User: The target is bacterial phosphoribosylglycinamide formyltransferase: MPHPVMFDDADPVLARVRTIALGLPEATEKIAHGRPTFRCGKMFAVYGGSRRGQTATVLPTALLLIPDPAERAALEQDTRFFVPAYLGAYGWLALELSADCDWAEVAELLDASFRQVAPARAITRLPE

The starting antibody Fv is: VH: EVQLLESGGGLVQPGGSLRLSCAASGFTVSSYFMSWVRQAPGKGLEWVSSIRPYVGFTYYADSVKGRFTISRDNSKNTLYLQMNSLRAEDTAVYYCARQPRYFRKRKNSESVWGQGTTVTVSS VL: QAVLTQPASLSASPGASASLTCTLRSGVNVGGKAVYWYQQKPGSPPQYLLRYLSDSNKQQGSGVPSRFSGSKDASANAGILLISGLQSEDEADYYCMIMEGFDQVFGGGTKLTVL

In silico complex, binder last:
Amino acid sequence: MPHPVMFDDADPVLARVRTIALGLPEATEKIAHGRPTFRCGKMFAVYGGSRRGQTATVLPTALLLIPDPAERAALEQDTRFFVPAYLGAYGWLALELSADCDWAEVAELLDASFRQVAPARAITRLPE
Amino acid sequence: EVQLLESGGGLVQPGGSLRLSCAASGFTVSSYFMSWVRQAPGKGLEWVSSIRPYVGFTYYADSVKGRFTISRDNSKNTLYLQMNSLRAEDTAVYYCARQPRYFRKRKNSESVWGQGTTVTVSS
Amino acid sequence: QAVLTQPASLSASPGASASLTCTLRSGVNVGGKAVYWYQQKPGSPPQYLLRYLSDSNKQQGSGVPSRFSGSKDASANAGILLISGLQSEDEADYYCMIMEGFDQVFGGGTKLTVL
């Protein structure tokens, strides 16, 4: 059986994530394990996930990303962020999103995650 | 030194048009959320419009949707506000502002405001 | 019904502290919102003071004295600007702001008088 779809394609929160993530140079979307993933070759974001140790509880509007190394300590102390199942082992953090969250912050988080995986040619196209 | 300088304010009749400019120095306009915020005489601050870094999607307060257009010219490092179908309630000082960056270790992480330019809509 | 509510005025003595509140309407939780604070003196543009999300995620504006600080009262659903050691030059209007999506939402402002 194909992997079940674990997101709503009409989800307005996902639509905002797509607009931001796919606006990054050479960024693409691929559905993996029933979830939207955002890539520049390598993954830099996933929409939807679970907390580490609580894989039975699905958080459908969680955004999984790679934190900026310089901000990691501050983000780990921020109670809105949590360690996701699976990708948490690779240093990823997650944040539950809503329509009324701070989307300027989300845009900065996605930019920072993208910079961790993107090739130099793509990074040079980003503003300073 | 980071600076924002607005211009283009003036007296216009209702139904008229005006274009505001905001020249930026010390940073690249296209790298930041940039906003127009207005203040009517004796009143508080009211957000008018913003433009997002990179691809430049735009956002508007309901009170100005369909009448105002925010834009930028990256070659001139300048933000614009095109104001059409002006009304008396649009009378205000208009400020250009750079939104602060969330991550404080990035350059130019704080909010910066211009001095404002006055728009008076009166018959 | 307003998204942000600030008291219209507040008075405090020189050397005392002022606690300026910015209350979010029900349905918008202050815990997930960075609260931005601006000072405006008569005849001048607003000046950025600080942003507060949490003790581990905050930013002081350049040149803003440490006697200005941000916090939150979760039970009141409010952001708070604390100004300690009040000086006469702190007499000003103070605005809070939050982001709703990509929209900026300002409070109505508080006029602080230092008597």

All structures and binding effects here are computed predictions, untested by experiment.

The first variant is VH Y102G, numbering sequentially along each chain. The tyrosine lies against target E105 and E108, hydrogen-bonding to E105 through its side chain and to E108 through its backbone. Is this a gain, a loss or neutral for binding?

Expert: A predicted loss. The variant cannot be placed reliably on the target, so its contacts are unknown. Glycine removes the ring and hydroxyl and may also loosen CDR-H3. The starting design remains the current lead.

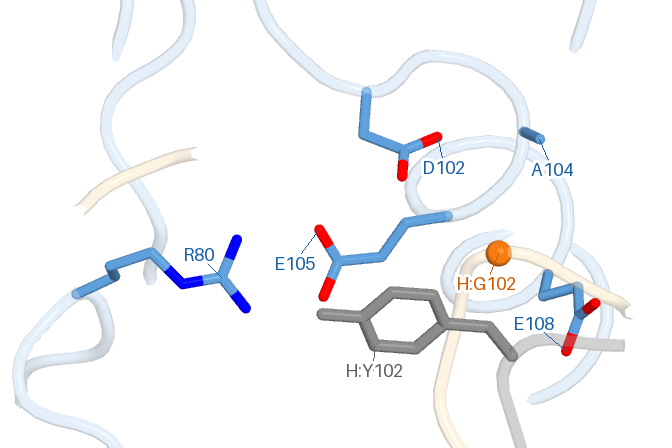
VH Y102G is laid onto the earlier design's pose near target E105 and E108, with the old side chain gray, the new residue orange and the target's residues blue. The close-ups each come from a single predicted structure, whose polar contacts are dashed; the discussion ignores those that don't recur across predictions.

User: VH F57 rests on target T19, and VL G31 grazes target R80. Would VH F57Y with VL G31D hurt how this binder sticks?

Expert: Yes, the pair is predicted to hurt, and no dependable binding geometry emerges. The added hydroxyl might fit poorly beside T19, or CDR-L1 might need glycine's flexibility, but the two effects cannot be separated. Neither replacement is kept.

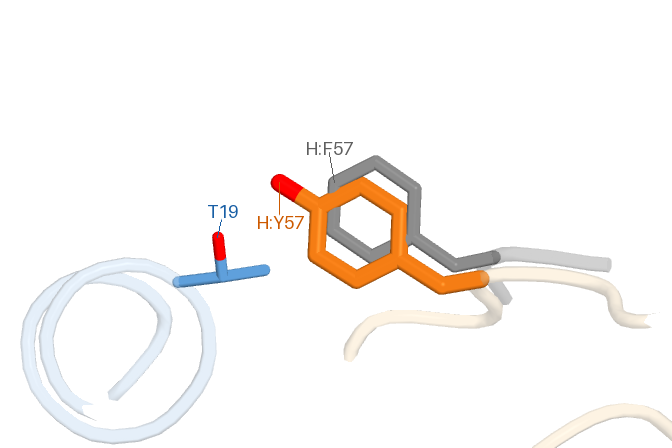
VH F57Y is shown beside target T19.

User: VH T28 brushes target E128, while VH R106 forms a salt bridge with target D111 near the positive target R115. Is the variant with VH T28R and VH R106K predicted to bind more strongly?

Expert: No, it is predicted to bind more weakly, and its placement is uncertain. Lysine could alter the salt bridge, while arginine adds bulk and charge at the edge of the interface. Either could be responsible, and both are dropped.

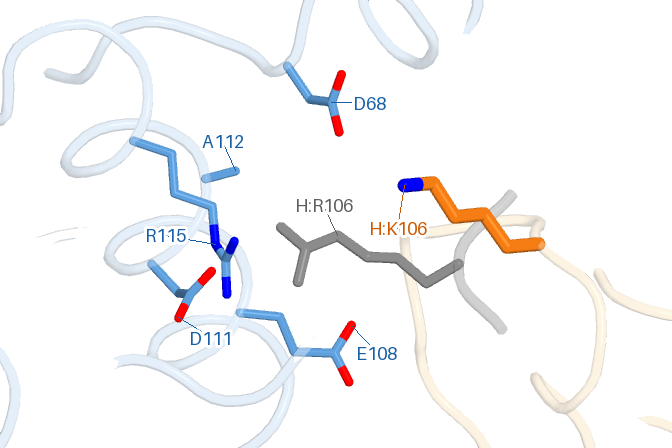
VH R106K is shown with target E108, D111 and R115.

User: Does VH R106K alone, changing just that partner of target D111, favour binding or disfavour it?

Expert: It disfavours it in the prediction, even without VH T28R. There is no trustworthy complex to inspect, but lysine preserves the charge, so arginine's longer reach or its broad, hydrogen-bonding guanidinium group probably matters. The arginine stays.

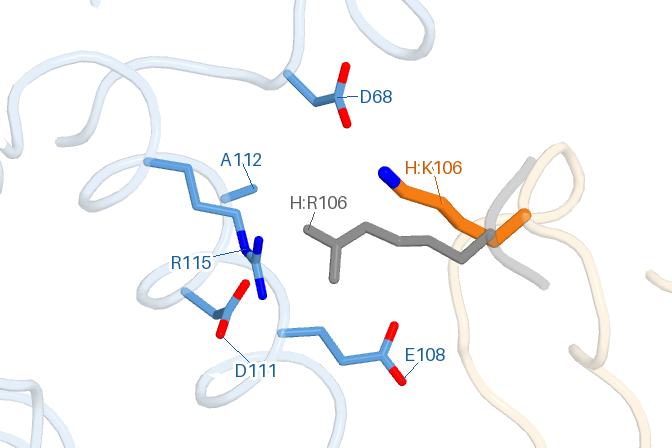
VH R106K appears among target D68, D111 and R115.

User: Next door, VH K105 makes only glancing contact with target A70 and E71. Hypothetically, would VH K105R make binding worse or better?

Expert: Worse, as modelled, with no settled position on the target. Such faint original contacts do not explain why a conservative replacement costs anything. The current lead keeps its lysine.

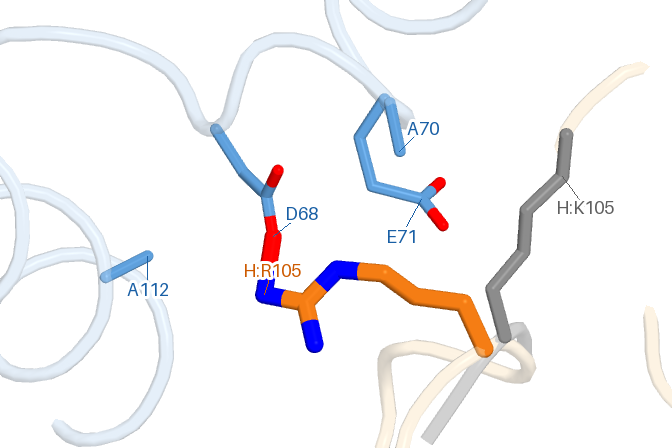
VH K105R is shown near target A70 and E71.

User: VH R101 hydrogen-bonds to the backbone of target E128. Does VH R101H improve binding, or is it a liability?

Expert: It's a predicted liability and is set aside. The new contacts are unresolved, but histidine is shorter and mostly uncharged, so it may neither reach that backbone nor complement the acidic surroundings.

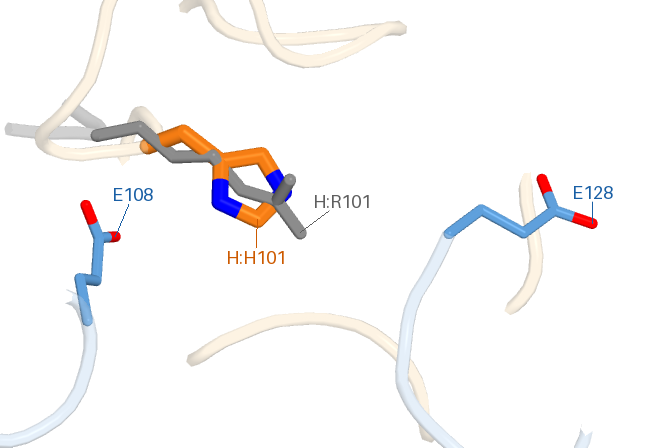
VH R101H is shown with target E108 and E128.

User: VH S30, in CDR-H1, only skims target P127. How would you label VH S30M: gain, loss or neutral?

Expert: A computed loss, without a reliable bound arrangement. A long hydrophobic side chain may suit this peripheral spot less than a small polar one, though the contacts offer no clear explanation. Serine is retained.

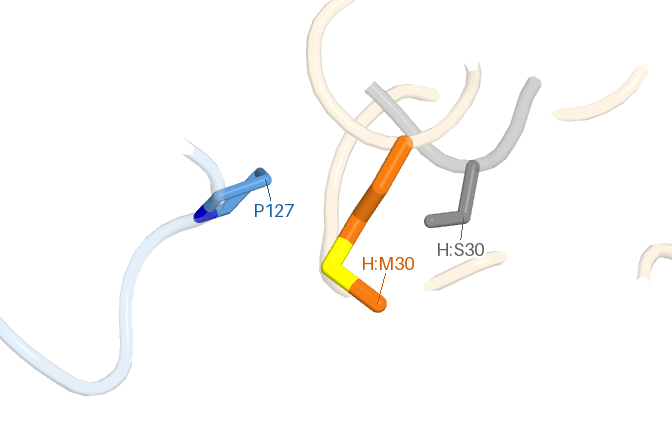
VH S30M is shown beside target P127.

User: VH F103 sits against target E71, E108 and L109, and its backbone hydrogen-bonds to E108. VL Y36 just reaches target D102. Would VH F103T with VL Y36Q hurt binding?

Expert: Yes, it's expected to hurt, and how the variant would dock is unclear. Small, branched threonine is unlikely to cover L109 and the glutamates' carbon stems as a phenyl ring does. However, two aromatic rings disappear together, so neither replacement takes the blame alone. Both are left out.

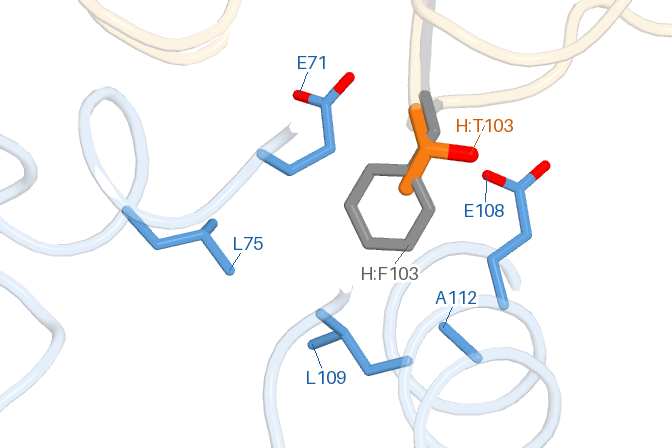
VH F103T is shown with target E71, L75, E108 and L109.

User: VL K33 donates a hydrogen bond to the backbone of target D100. Is VL K33N predicted to bind more strongly?

Expert: No, weaker binding is predicted, with no well-defined interface. Asparagine can also donate a hydrogen bond, but it may fall short, and it gives up a positive charge beside an acidic loop. The starting design is still the current lead.

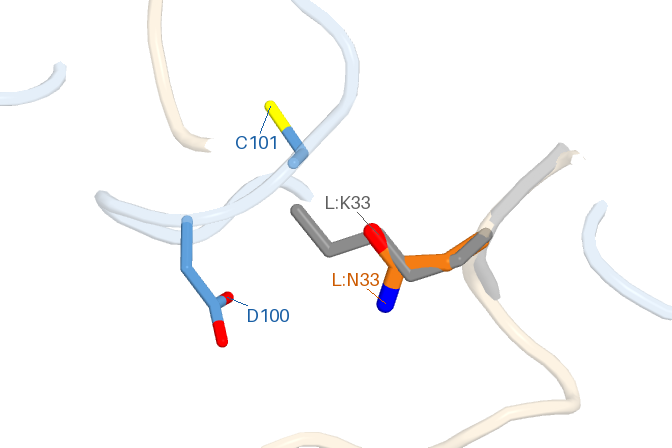
VL K33N is laid onto the earlier design's pose beside target D100 and C101.

User: VH Y54, in CDR-H2, leans on target L126 and P127. Does VH Y54R favour binding or disfavour it?

Expert: It favours it, by a large predicted margin. Arginine keeps both contacts, adds target P25 and hydrogen-bonds to the backbone of target G23, although it approaches the like-charged target R125. Elsewhere, VH S31 meets target E128, VH P53 meets target P127 and VH K105 meets target A70. The benefit may come from this broader seating more than from any strict need for arginine. This variant becomes the current lead.

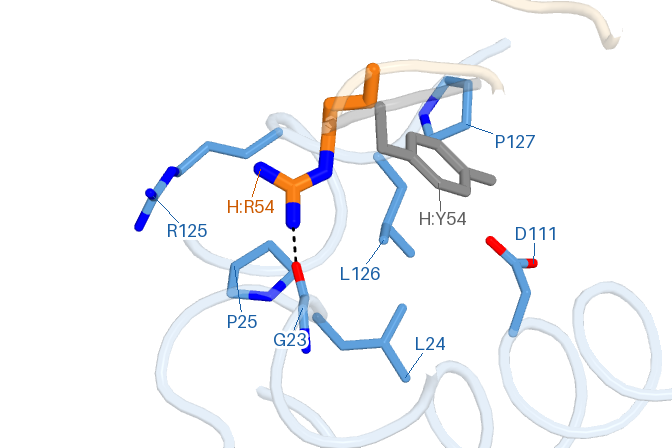
VH Y54R is shown with target G23, P25, R125, L126 and P127.

User: In this lead, VH R106 still pairs with target D111 close to target R115. Hypothetically, would VH R106I make binding worse or better?

Expert: Far worse, according to the prediction, and no credible complex emerges. Isoleucine removes any repulsion from R115 but cannot form a salt bridge. Together with the lysine result, this suggests that both the charge and the shape of arginine count, and it stays.

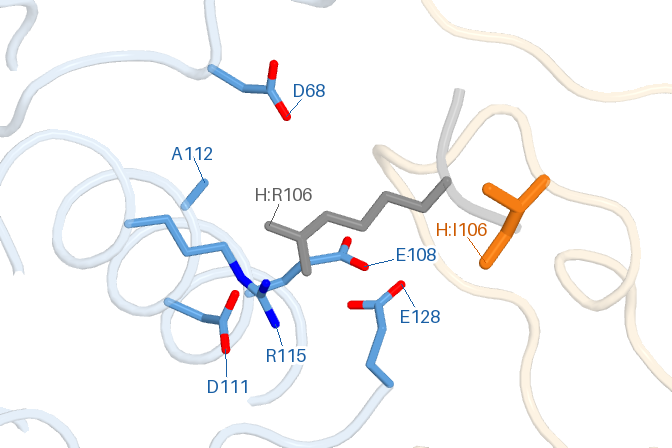
VH R106I is laid onto the earlier design's pose near target D111 and R115.

User: VL M99, in CDR-L3, presses against target D102. Does VL M99S improve binding, or is it a liability?

Expert: It's a large predicted liability. The variant's contacts cannot be assigned, but serine probably leaves a gap where methionine fills space. An acidic neighbour does not automatically call for a small polar partner. The current lead is unchanged.

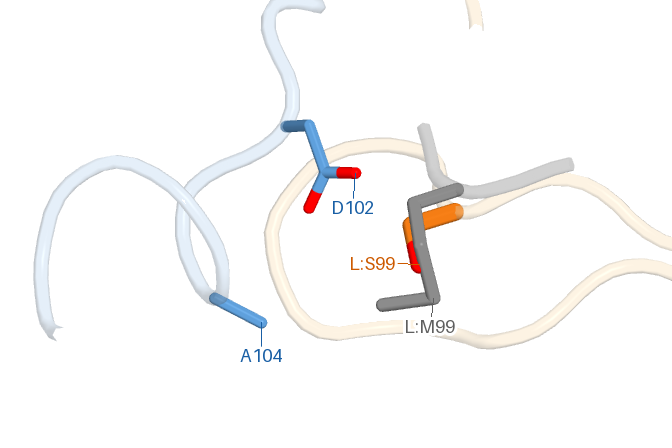
VL M99S is shown with target D102 and A104.

User: VL A34, in CDR-L1, has no consistent contact with the target. Is VL A34Y a gain, a loss or neutral?

Expert: A predicted gain. Tyrosine lies against target E105 and hydrogen-bonds to both E105 and target R80, apparently spanning a gap that alanine cannot. VL F102 also picks up target A107. Across the interface, VH R54 moves away from target R125 and forms a salt bridge with target D111, while VH S31 and VH P53 lose their packing against target P127. The variant, carrying VH Y54R and VL A34Y, is now the current lead.

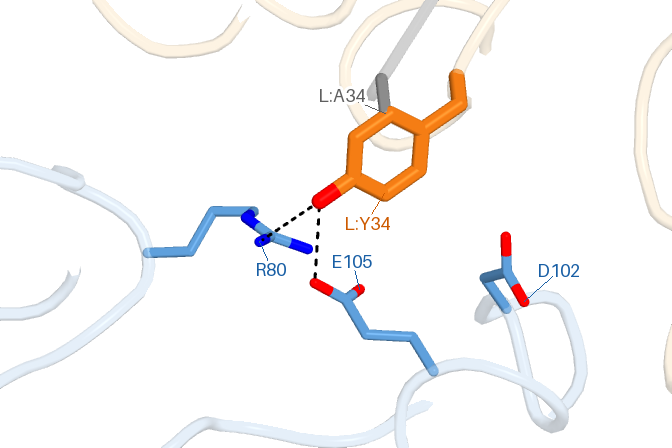
VL A34Y is shown with target R80, D102 and E105.

User: VH R54 now pairs with target D111, touches target P127 and lies near target R115. Would VH R54S hurt binding?

Expert: No, the prediction shows no real effect. Serine keeps only the P127 contact. Losing the salt bridge may be offset by relief from R115's repulsion, so arginine seems dispensable in this background. With no clear advantage to serine, the current lead stands.

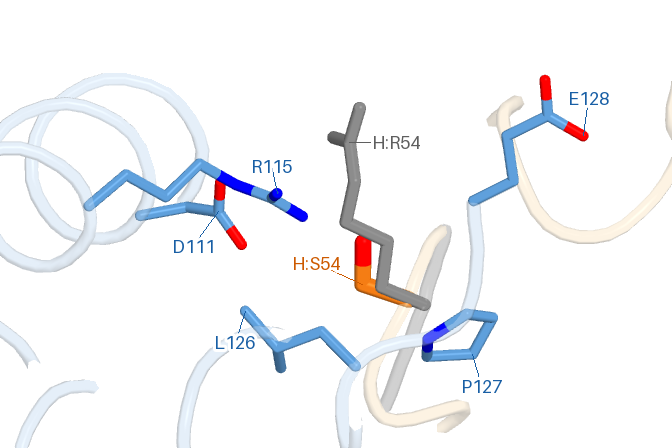
VH R54S is shown with target D111, R115 and P127.

User: VH P53 has no lasting target contact, while VH R54 retains those same neighbours. Is the variant with VH P53Y and VH R54Y predicted to bind more strongly?

Expert: Yes, stronger binding is predicted. VH Y53 hydrogen-bonds to target D111, and the restored VH Y54 covers target P25, L126 and P127. VH V55 gains contact with target G23, VH R101 with target E108 and VH R104 with target R115, while VL F102 loses target A107. The tyrosines plausibly divide the work, one engaging the acid without adding charge and the other covering a nonpolar patch, but neither is tested alone in this background. Both are carried forward.

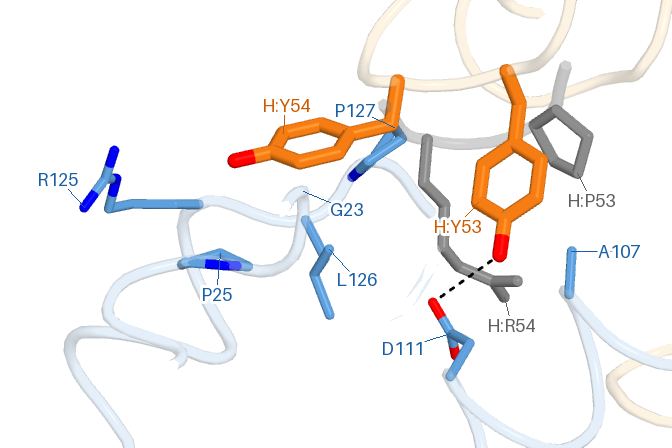
VH P53Y and VH R54Y are shown with target P25, D111, L126 and P127.

User: Which design is best overall?

Expert: That last variant, which is predicted to bind far better than the start and has a confidently modelled interface. Because VH position 54 returns to tyrosine, it differs from the start only by VH P53Y and VL A34Y.

Its sequence is: VH: EVQLLESGGGLVQPGGSLRLSCAASGFTVSSYFMSWVRQAPGKGLEWVSSIRYYVGFTYYADSVKGRFTISRDNSKNTLYLQMNSLRAEDTAVYYCARQPRYFRKRKNSESVWGQGTTVTVSS VL: QAVLTQPASLSASPGASASLTCTLRSGVNVGGKYVYWYQQKPGSPPQYLLRYLSDSNKQQGSGVPSRFSGSKDASANAGILLISGLQSEDEADYYCMIMEGFDQVFGGGTKLTVL

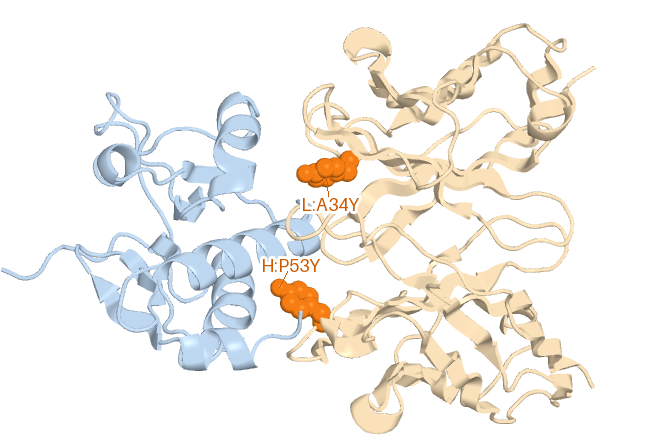
The whole final complex shows the target in pale blue and the binder in pale orange, with the side chains from VH P53Y and VL A34Y as orange spheres.

User: What does this target want from a binder?

Expert: The predictions favour aromatic rings and hydrogen-bond donors along the target's acidic stretch from D100 to D111. VH Y102 and VH F103 cover target E105 and E108, VL Y34 bonds to target E105, and VH Y53 bonds to target D111. VH position 54 is more adaptable and depends on context: arginine beats tyrosine in the starting design, serine matches arginine once VL Y34 is present, and tyrosine works beside VH Y53.

They also favour long side chains at VL M99, VL K33, VH R101 and VH R106, with positive charge on the last three. VH R106 pairs with target E71 in the final model, so its exact partner is less certain than the preference for arginine. The modelled results argue against shortening these residues, stripping the rings from CDR-H3, placing methionine at VH position 30, or treating lysine and arginine as interchangeable at VH positions 105 and 106.